# Antibody substitutions against a DUF5405 domain-containing protein

The target, a DUF5405 domain-containing protein: MSIHIEINNQYVITSDRYQFILQEKKTATSGKNEGKEWLDVVGYYPTIPKLISGLVLHDLLTSDLTGFAALEARIERMGKQCLDAFK

The starting antibody Fv: VH: EVKLVESGGGLVKPGGSLKLSCAASGFLILKSKMSWIRQTPEKRLEWVATILVVVDQIYYPDSVKGRFTISKDNARNTLYLQMSSLRSGDTALYYCTRRSSGDEYDVVWGQGTTVTVSS VL: DVLMTQTPLSLPVSLGDQASISCRSSQSLVDGNGNTYFEWYLQKPGQSPKLLIYKVDFQASGVPDRFSGSGSGTDFTLKISRVEAEDLGVYYCFQHIGTTQTFGSGTKLEIK

Structure prediction before any mutation:
């Protein structure tokens, strides 16, 4: 079974047979590939709660203090997306 | 300028241990995906360890699992590979790499440090 | 485990020729979202490997337009439209789907 949950057009949650995968959408801002997208793996997790914790850690370590409110908004959206996926 | 410099290679007997270092400059390893990749005398490239530093997740192939340990020191901006129970098949040039996701996708390689496992 | 099989192992060419290198994986490198985790590297004599192509067909920074990648699923091809002397070296295909990483055995591009 695989899942696909996009969050805020910036993150994708997918799965393989054994784990959940958190990825970040990146877009090239220069060069021959400008405008083209790829996915960066943020982490691999056995459960959604651990994945959400990893997203929080990622956002804290890659942003500043003003990013904490934006992080809460992302967590709320991710939680809603996960709940919708289980319904 | 992004740069990786490996050190700590040398000659070691089978069963021995060795710790490799990879000094990073021009970026923070704290925000990076780092790997060790080795090149055998036959010129084959083999992955040996990865750390997703931001989330502290570590992966190894079965061939080195239990014998090798990747680690980092964020304050020194340095990646390590602790190798133990070394075998002749571990003889290789060991590269440190960073998989980046800045303005453009890139993978940076150091110049490598040689490990020779021989009686 | 994912095996990566490159052909040919040695590819002698004349300067100006087109060159083509194939790589086949033992399982699909495409995830459920359609992303493909496949790259090409070039190792010139005396140098470290360098990224040439990522995501099957995206040229890395500084890579000349004469290099192109193609393929899908399990079959991938690197083409060099007009070989130049600086293109000589060993080409490696590479997969990184999931948590594992595997290189092909390499293809040596050399002057005949």
């Amino acid at each position: 079974m695989s899942i696909h949950i996009e969050i805020n057009n910036q993150y994708v949650i997918t799965s393989d047979r054994y784990q959940f995968i958190l990825q970040e959408k990146k877009t090239a801002t220069s060069g021959k590939n400008e405008g083209k997208e790829w996915l960066d793996v943020v982490g691999y997790y056995p459960t959604i709660p651990k994945l959400i914790s990893g997203l929080v850690l990622h956002d804290l370590l890659t942003s500043d203090l003003t990013g904490f409110a934006a992080l809460e908004a992302r967590i709320e959206r991710m939680g809603k997306q996960c709940l919708d996926a289980f319904k | 300028e992004v740069k990786l410099v490996e050190s700590g290679g040398g000659l070691v007997k089978p069963g021995g241990s060795l710790k490799l270092s990879c000094a990073a400059s021009g970026f923070l390893i704290l925000k990076s995906k780092m790997s060790w990749i080795r090149q055998t005398p036959e010129k084959r490239l083999e992955w040996v360890a990865t750390i997703l530093v931001v989330v502290d997740q570590i992966y190894y192939p079965d061939s080195v699992k239990g014998r090798f340990t990747i680690s980092k020191d964020n304050a020194r901006n340095t990646l390590y590979l602790q190798m133990s129970s070394l075998r002749s098949g571990d003889t290789a040039l060991y590269y440190c790499t960073r998989r980046s996701s800045g303005d453009e996708y890139d993978v940076v390689w150091g110049q490598g440090t040689t490990v020779t496992v021989s009686s | 485990d994912v095996l990566m099989t490159q052909t040919p192992l040695s590819l002698p060419v004349s300067l100006g020729d087109q060159a083509s290198i194939s790589c086949r994986s033992s399982q699909s490198l495409v995830d459920g979202n359609g992303n493909t985790y496949f790259e090409w590297y070039l190792q010139k004599p005396g140098q470290s490997p360098k990224l040439l192509i990522y995501k099957v067909d995206f040229q890395a920074s500084g890579v000349p337009d004469r290099f192109s990648g193609s393929g899908s699923g399990t079959d991938f091809t690197l083409k060099i439209s007009r070989v130049e002397a600086e293109d000589l070296g060993v080409y490696y295909c590479f997969q990184h789907i999931g948590t594992t990483q595997t290189f092909g055995s390499g293809t040596k591009l050399e002057i005949k």

The site spans target strands carrying Thr14, Gln23 and Trp38 through Tyr44, a loop around Thr29 to Asn33, and a helix bearing His58 and Leu61. Numbering is sequential along each chain. Antibody residues are marked heavy or light; the rest are the target's. Every structure, gain, loss and tie here is computed rather than measured.

## Heavy p.Glu104Asp, light p.Gly98Asn

Heavy Glu104 hydrogen-bonds to Ser30 and Gly31, and the light Gly98 backbone to Tyr44. The predicted effect is positive, and both substitutions are kept. Heavy Asp104 bonds to Thr29 and Ser30, while light Asn98 only grazes Asp16 and Gln19. The shorter acid may suit this loop, though it is not tested alone.

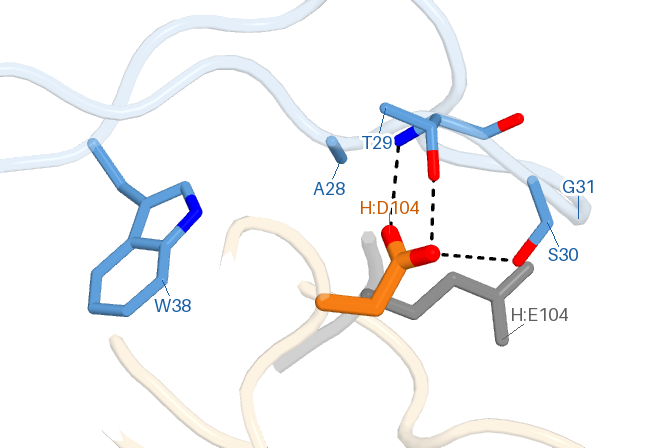
Heavy p.Glu104Asp near Thr29 and Ser30, with the old side chain gray, the new orange and target residues blue. Here and below, any dashes link polar atoms that lie close in one sampled model; the text follows the consensus of the predictions, so the two can differ.

## Heavy p.Ser100Tyr, light p.Phe58His

Heavy Ser100 brushes Asp40; light Phe58 rests against target Asn33, Lys36 and Trp38. This candidate scores below the best design so far. The tyrosine reaches Trp38 and Asp40, but the histidine keeps only target Asn33, suggesting a costly loss of nonpolar contact.

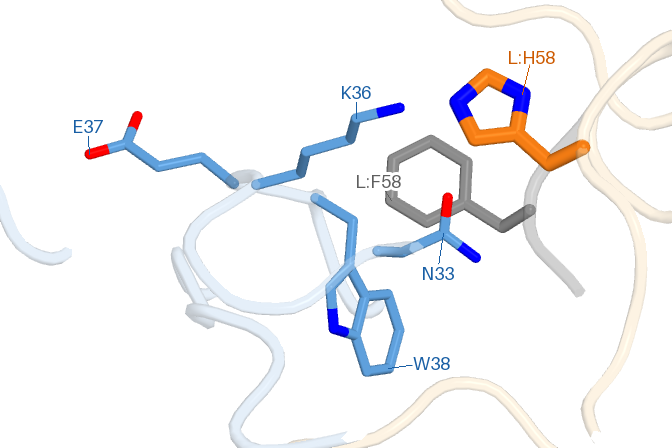
Light p.Phe58His near target Asn33, Lys36 and Trp38.

## Heavy p.Val54Ile, p.Arg99Lys and p.Asp103Asn

Heavy Val54 contacts His58 and Leu61, heavy Asp103 meets Thr29 and Trp38, and heavy Arg99 has no steady partner. Predicted affinity is about unchanged, so nothing carries forward. Heavy Asn103 bonds to the Thr27 backbone, a gain perhaps offset by lost light-chain bonds to His4 and Gln23.

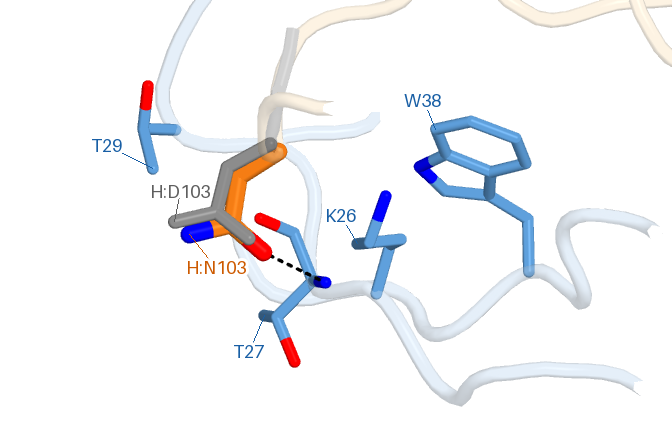
Heavy p.Asp103Asn near Thr27, Thr29 and Trp38.

## Heavy p.Val54Ile, light p.Asn35Ser

Heavy Val54 sits against His58 and Leu61; light Asn35 touches Leu39 and bonds to its backbone. Predicted affinity is higher, making this the best design so far. Both new residues keep those neighbours, although the serine lacks the hydrogen bond. Isoleucine may cover the helix better, but the contacts do not settle the cause.

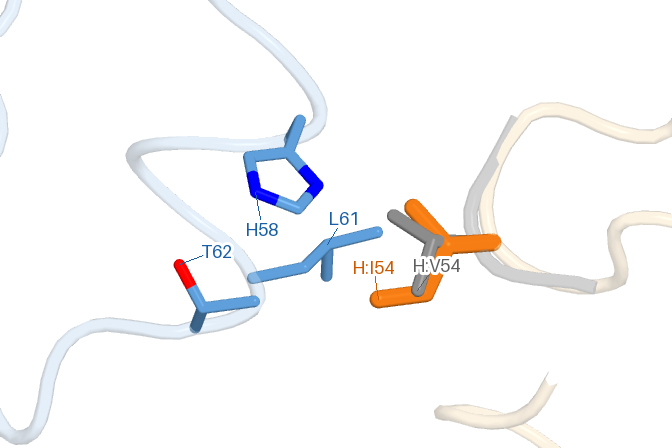
Heavy p.Val54Ile near His58 and Leu61.

## Heavy p.Gly102Pro, light p.Asn33Pro

Heavy Gly102 grazes Lys26. Light Asn33 bonds to His4 and Gln23 and contacts Thr14 and Leu39. The predicted effect is strongly negative. Light Pro33 retains only packing against His4 and Thr14. The missing amide probably matters, and either proline could strain its loop.

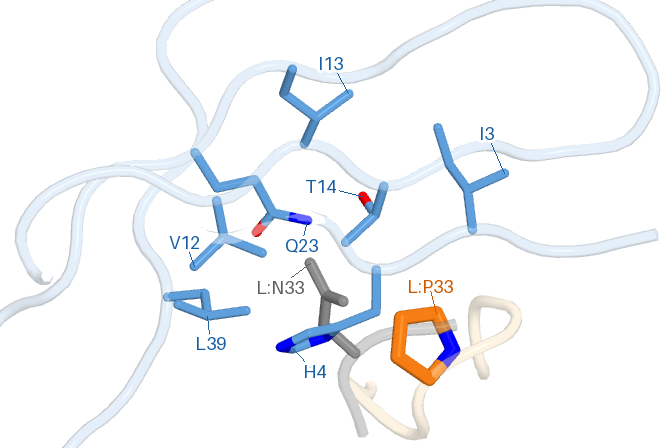
Light p.Asn33Pro near His4, Thr14 and Gln23.

## Heavy p.Leu52Asn and p.Asp103Thr, light p.Asp31Tyr

Heavy Leu52 leans on Tyr44, heavy Asp103 skims the Thr29 region, and light Asp31 contacts Thr14 and bonds to Gln23. The candidate scores far below the best design so far. Heavy Asn52 switches to the Val42 backbone, light Tyr31 to Ile21, and heavy Thr103 stays peripheral. Heavy Lys33 also loses its Asp40 salt bridge, so the damage appears distributed.

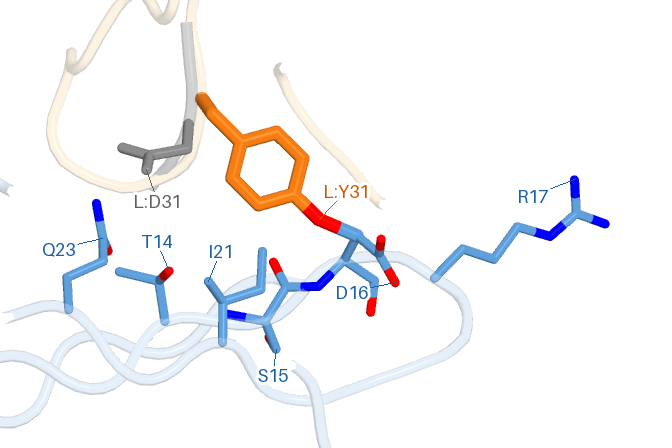
Light p.Asp31Tyr near Thr14, Ile21 and Gln23.

## Heavy p.Gly102Glu, light p.Gly32Asn

Heavy Gly102 makes glancing contact with Lys26, and light Gly32 with Ser2 and Thr14. Predicted affinity is much lower, and the complex cannot be modelled reliably. One or both positions may need glycine's small size or backbone freedom.

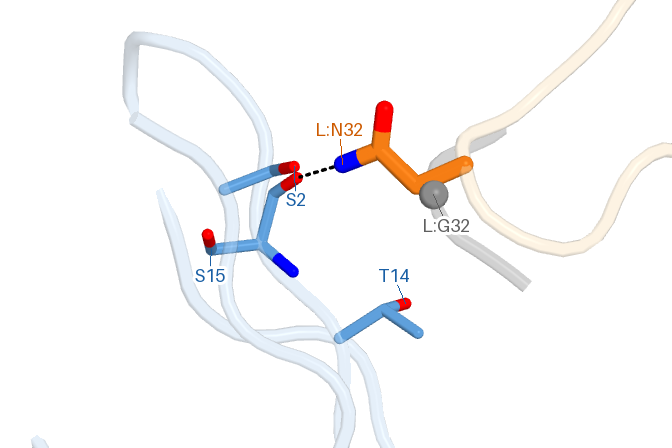
Light p.Gly32Asn near Ser2 and Thr14.

## Heavy p.Asp103Asn, light p.Asn98Gly

Heavy Asp103 lies loosely by Lys26, Thr27, Thr29 and Trp38, and light Asn98 by Asp16, Gln19 and Ile21. The predicted effect is neutral, and neither substitution is kept. Heavy Asn103 bonds to Thr27 and Trp38, and light Gly98 to Tyr44, so extra hydrogen bonds need not improve a design.

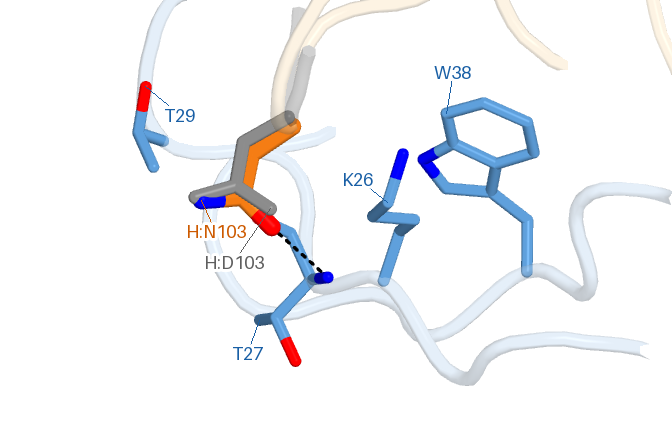
Heavy p.Asp103Asn near Lys26, Thr27, Thr29 and Trp38.

## Light p.Asp31Met and p.Phe58Leu

Light Asp31 bonds to Gln23, while light Phe58 covers target Ala28, Asn33, Lys36 and Trp38. Predicted affinity is lower. Methionine contacts Thr14 and Ile21 without the bond, and leucine misses Ala28 and Trp38. Either loss could be responsible.

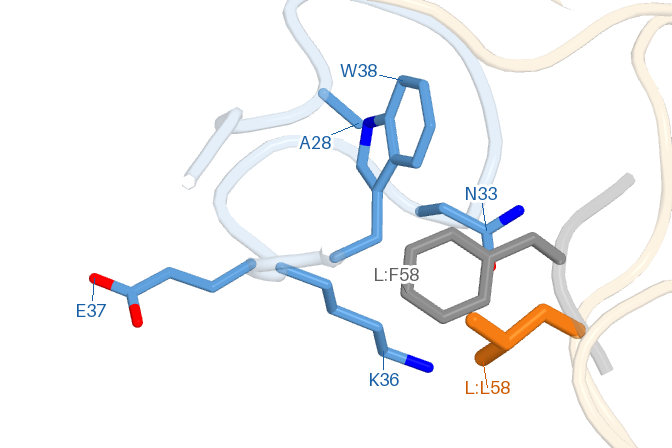
Light p.Phe58Leu near target Ala28, Asn33, Lys36 and Trp38.

## Heavy p.Leu52Met and p.Asp103Ser

Heavy Leu52 touches Tyr44, and heavy Asp103 only skirts the target. The candidate scores about level with the best design so far and is set aside. Methionine keeps Tyr44 and adds Val41, while serine remains marginal. Heavy position 52 seems to tolerate another hydrophobic side chain.

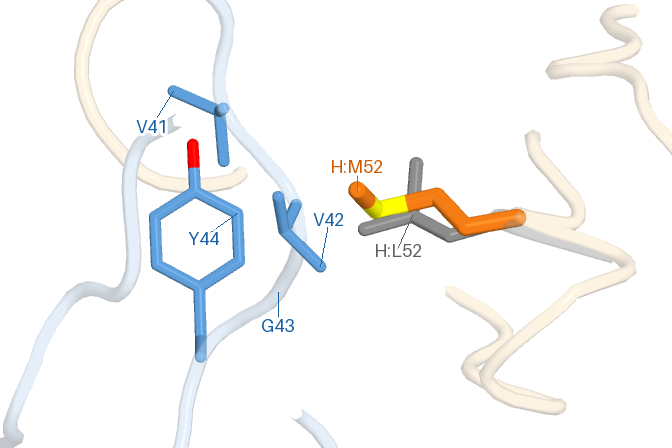
Heavy p.Leu52Met near Val41 and Tyr44.

## Light p.Asp57Phe and p.Phe58Leu

The light Asp57 backbone bonds to target Asn33, part of the patch under light Phe58. The predicted effect is negative. Light Phe57 finds no stable partner, and light Leu58 holds only target Asn33. A ring placed one position earlier apparently cannot replace the original.

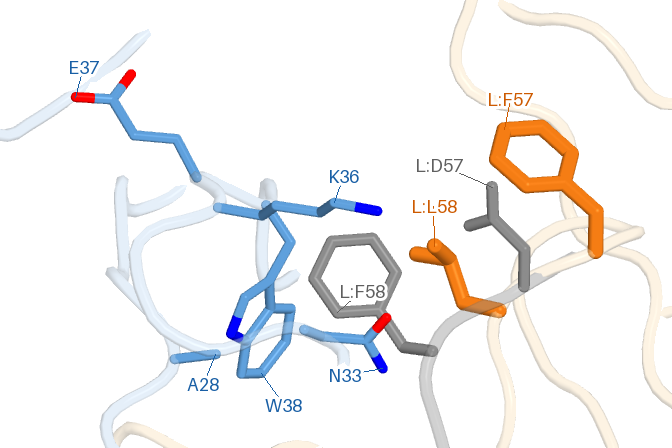
Light p.Asp57Phe and p.Phe58Leu near target Asn33, Lys36 and Trp38.

## Heavy p.Arg99Lys and p.Asp103Asn, light p.Gln101Ser

Heavy Arg99 and light Gln101 lack steady target contacts; heavy Asp103 brushes the Thr27 region. Predicted affinity is higher, and all three substitutions carry forward. Heavy Asn103 settles against Thr27 and Thr29 and bonds to Thr27 and Trp38; the other two remain unengaged. Since heavy p.Asp103Asn also appears in neutral candidates, its contacts alone do not explain the gain. Indirect effects on loop shape may contribute.

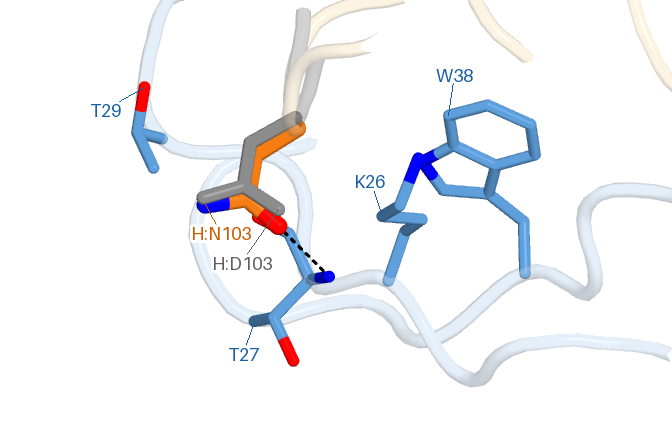
Heavy p.Asp103Asn beside Thr27, Thr29 and Trp38.

## Light p.Phe58Gln and p.Thr99Ser

Light Phe58 contacts target Asn33, Lys36 and Trp38, and light Thr99 meets Tyr44. This pair scores far below the best design so far. Serine keeps Tyr44 and adds a Gln19 bond, but glutamine retains only target Asn33. Lost aromatic packing is again a plausible cause.

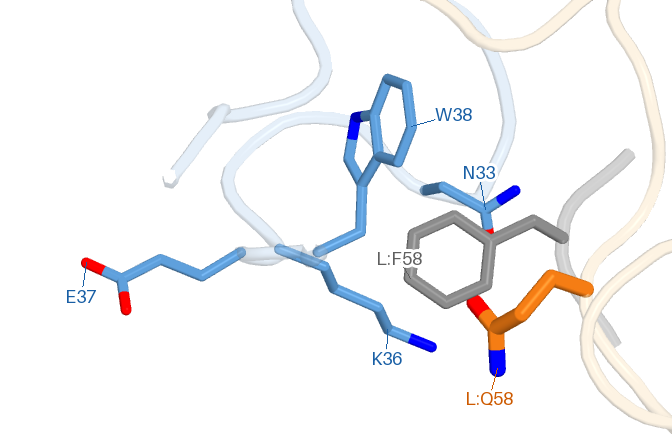
Light p.Phe58Gln near target Asn33, Lys36 and Trp38.

## Heavy p.Lys33Gln and p.Asp104Tyr

Heavy Lys33 forms a salt bridge with Asp40, and heavy Asp104 bonds to Thr29 and Ser30. The predicted effect is negative. Neither replacement engages the target steadily. Heavy Lys99 picks up Asp40, apparently without making up for the lost polar contacts.

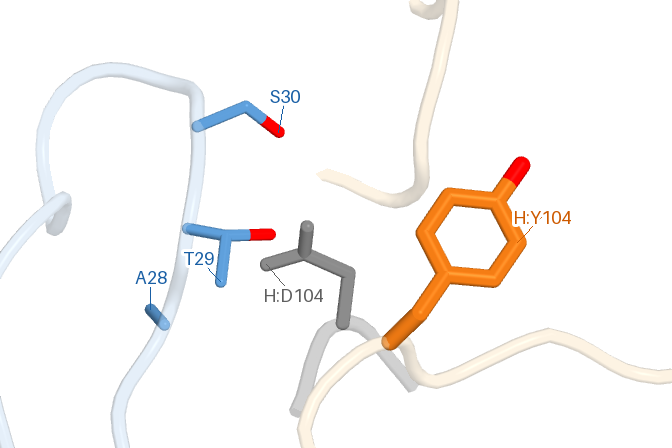
Heavy p.Asp104Tyr near Thr29 and Ser30.

## Heavy p.Ile54Asn, light p.Asp31Ile

Heavy Ile54 lies against His58 and Leu61; light Asp31 engages Thr14 and Gln23. Predicted affinity is lower. Heavy Asn54 trades helix packing for a His58 hydrogen bond, and light Ile31 makes only faint contact. Either polarity swap may mismatch its surroundings.

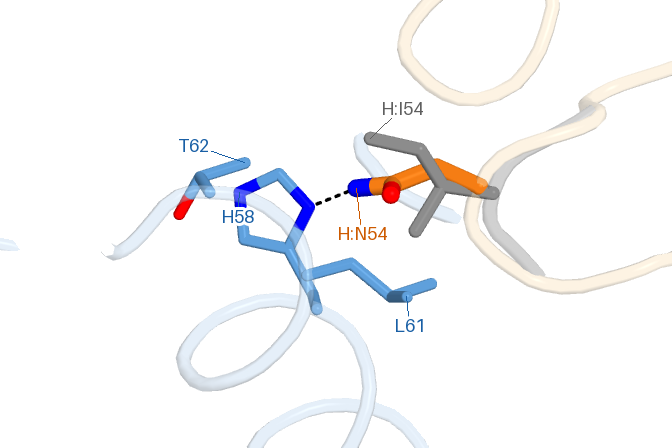
Heavy p.Ile54Asn near His58 and Leu61.

## Heavy p.Asp104Glu, light p.Asn98Gly

Heavy Asp104 bonds to Thr29 and Ser30, and the light Asn98 backbone to Tyr44. This double reversion scores below the best design so far. Glycine preserves the Tyr44 bond, whereas glutamate hardly meets the loop, suggesting that the acid's length matters.

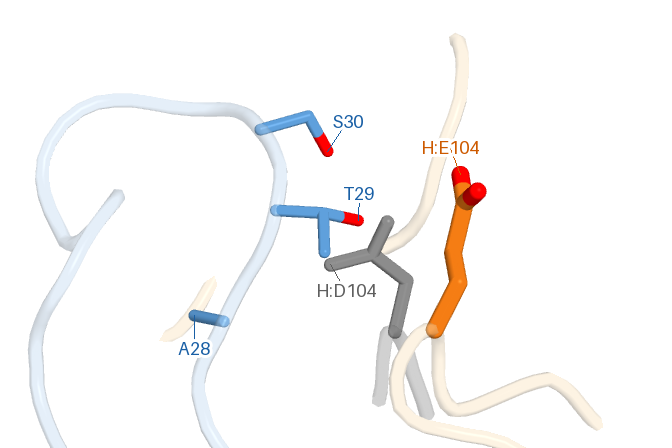
Heavy p.Asp104Glu near Thr29 and Ser30.

## Light p.Asn98Ile and p.Thr99Ile

Both original residues engage Tyr44. The predicted effect is strongly negative. Light Ile99 still touches it, but light Ile98 disengages, and contacts with Thr14, Gln23 and Leu39 are lost elsewhere. The added hydrophobic bulk may shift the neighbouring light-chain loop.

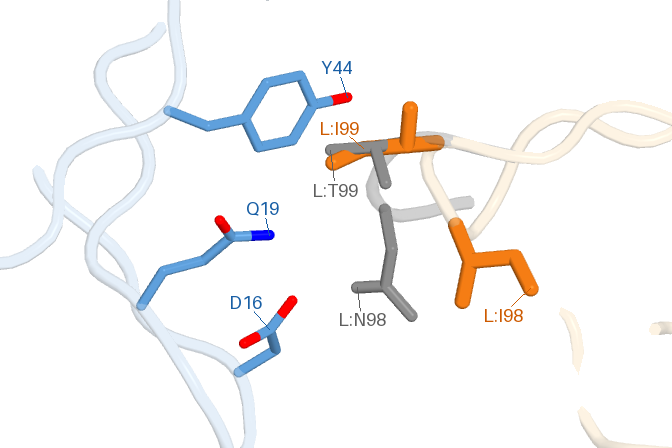
Light p.Asn98Ile and p.Thr99Ile near Asp16, Gln19 and Tyr44.

## Heavy p.Lys31Val and p.Asp104His, light p.Asn33Leu

Heavy Lys31 grazes Leu61, heavy Asp104 bonds to Thr29 and Ser30, and light Asn33 to His4 and Gln23. Predicted affinity is far lower. No dependable binding geometry emerges, so blaming the removal of two hydrogen-bonding groups is tentative.

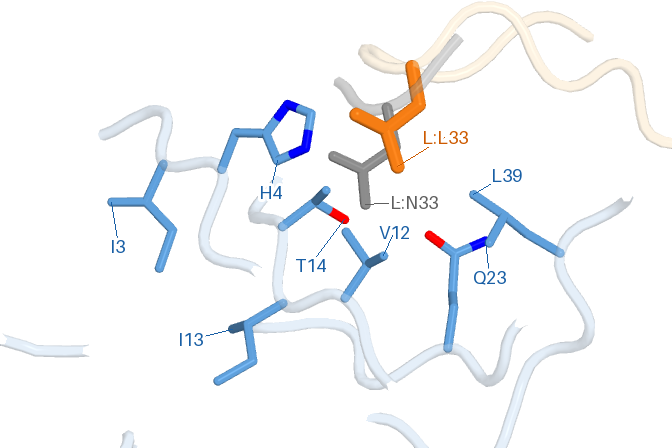
Light p.Asn33Leu near His4, Thr14 and Gln23.

## The final design and what the target favors

The best design overall: VH: EVKLVESGGGLVKPGGSLKLSCAASGFLILKSKMSWIRQTPEKRLEWVATILVIVDQIYYPDSVKGRFTISKDNARNTLYLQMSSLRSGDTALYYCTRKSSGNDYDVVWGQGTTVTVSS VL: DVLMTQTPLSLPVSLGDQASISCRSSQSLVDGNGSTYFEWYLQKPGQSPKLLIYKVDFQASGVPDRFSGSGSGTDFTLKISRVEAEDLGVYYCFQHINTTSTFGSGTKLEIK

It carries heavy p.Val54Ile, p.Arg99Lys, p.Asp103Asn and p.Glu104Asp, plus light p.Asn35Ser, p.Gly98Asn and p.Gln101Ser. It scores far above the start, with moderate confidence in the modelled interface.

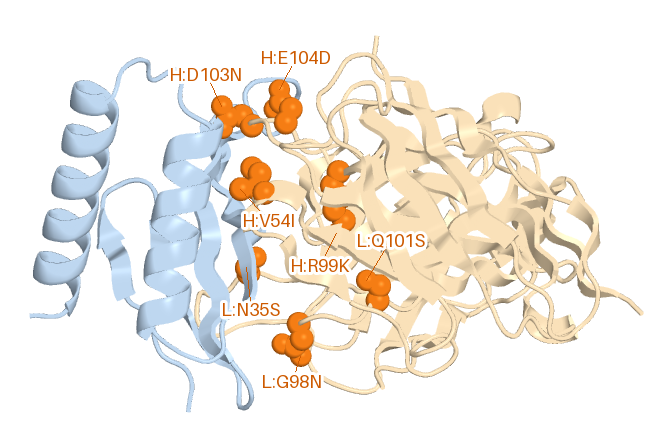
The final complex, with the target pale blue, the binder pale orange and side chains that differ from the start as orange spheres.

Because substitutions come in groups, single-position preferences are inferences. For packing, the predictions favor phenylalanine at light 58 against Lys36 and Trp38, an aliphatic residue at heavy 54 against the helix, and leucine or methionine at heavy 52 beside Tyr44. For polar contacts, they favor aspartate at heavy 104 for Thr29 and Ser30, lysine at heavy 33 for Asp40, and light Asp31 and light Asn33 around Gln23. Heavy 103 seems more permissive, with asparagine making the fullest contacts.

They argue against replacing the light Phe58 ring, swapping those polar side chains for bulky or hydrophobic ones, enlarging heavy Gly102 or light Gly32, and placing isoleucines together at light 98 and 99.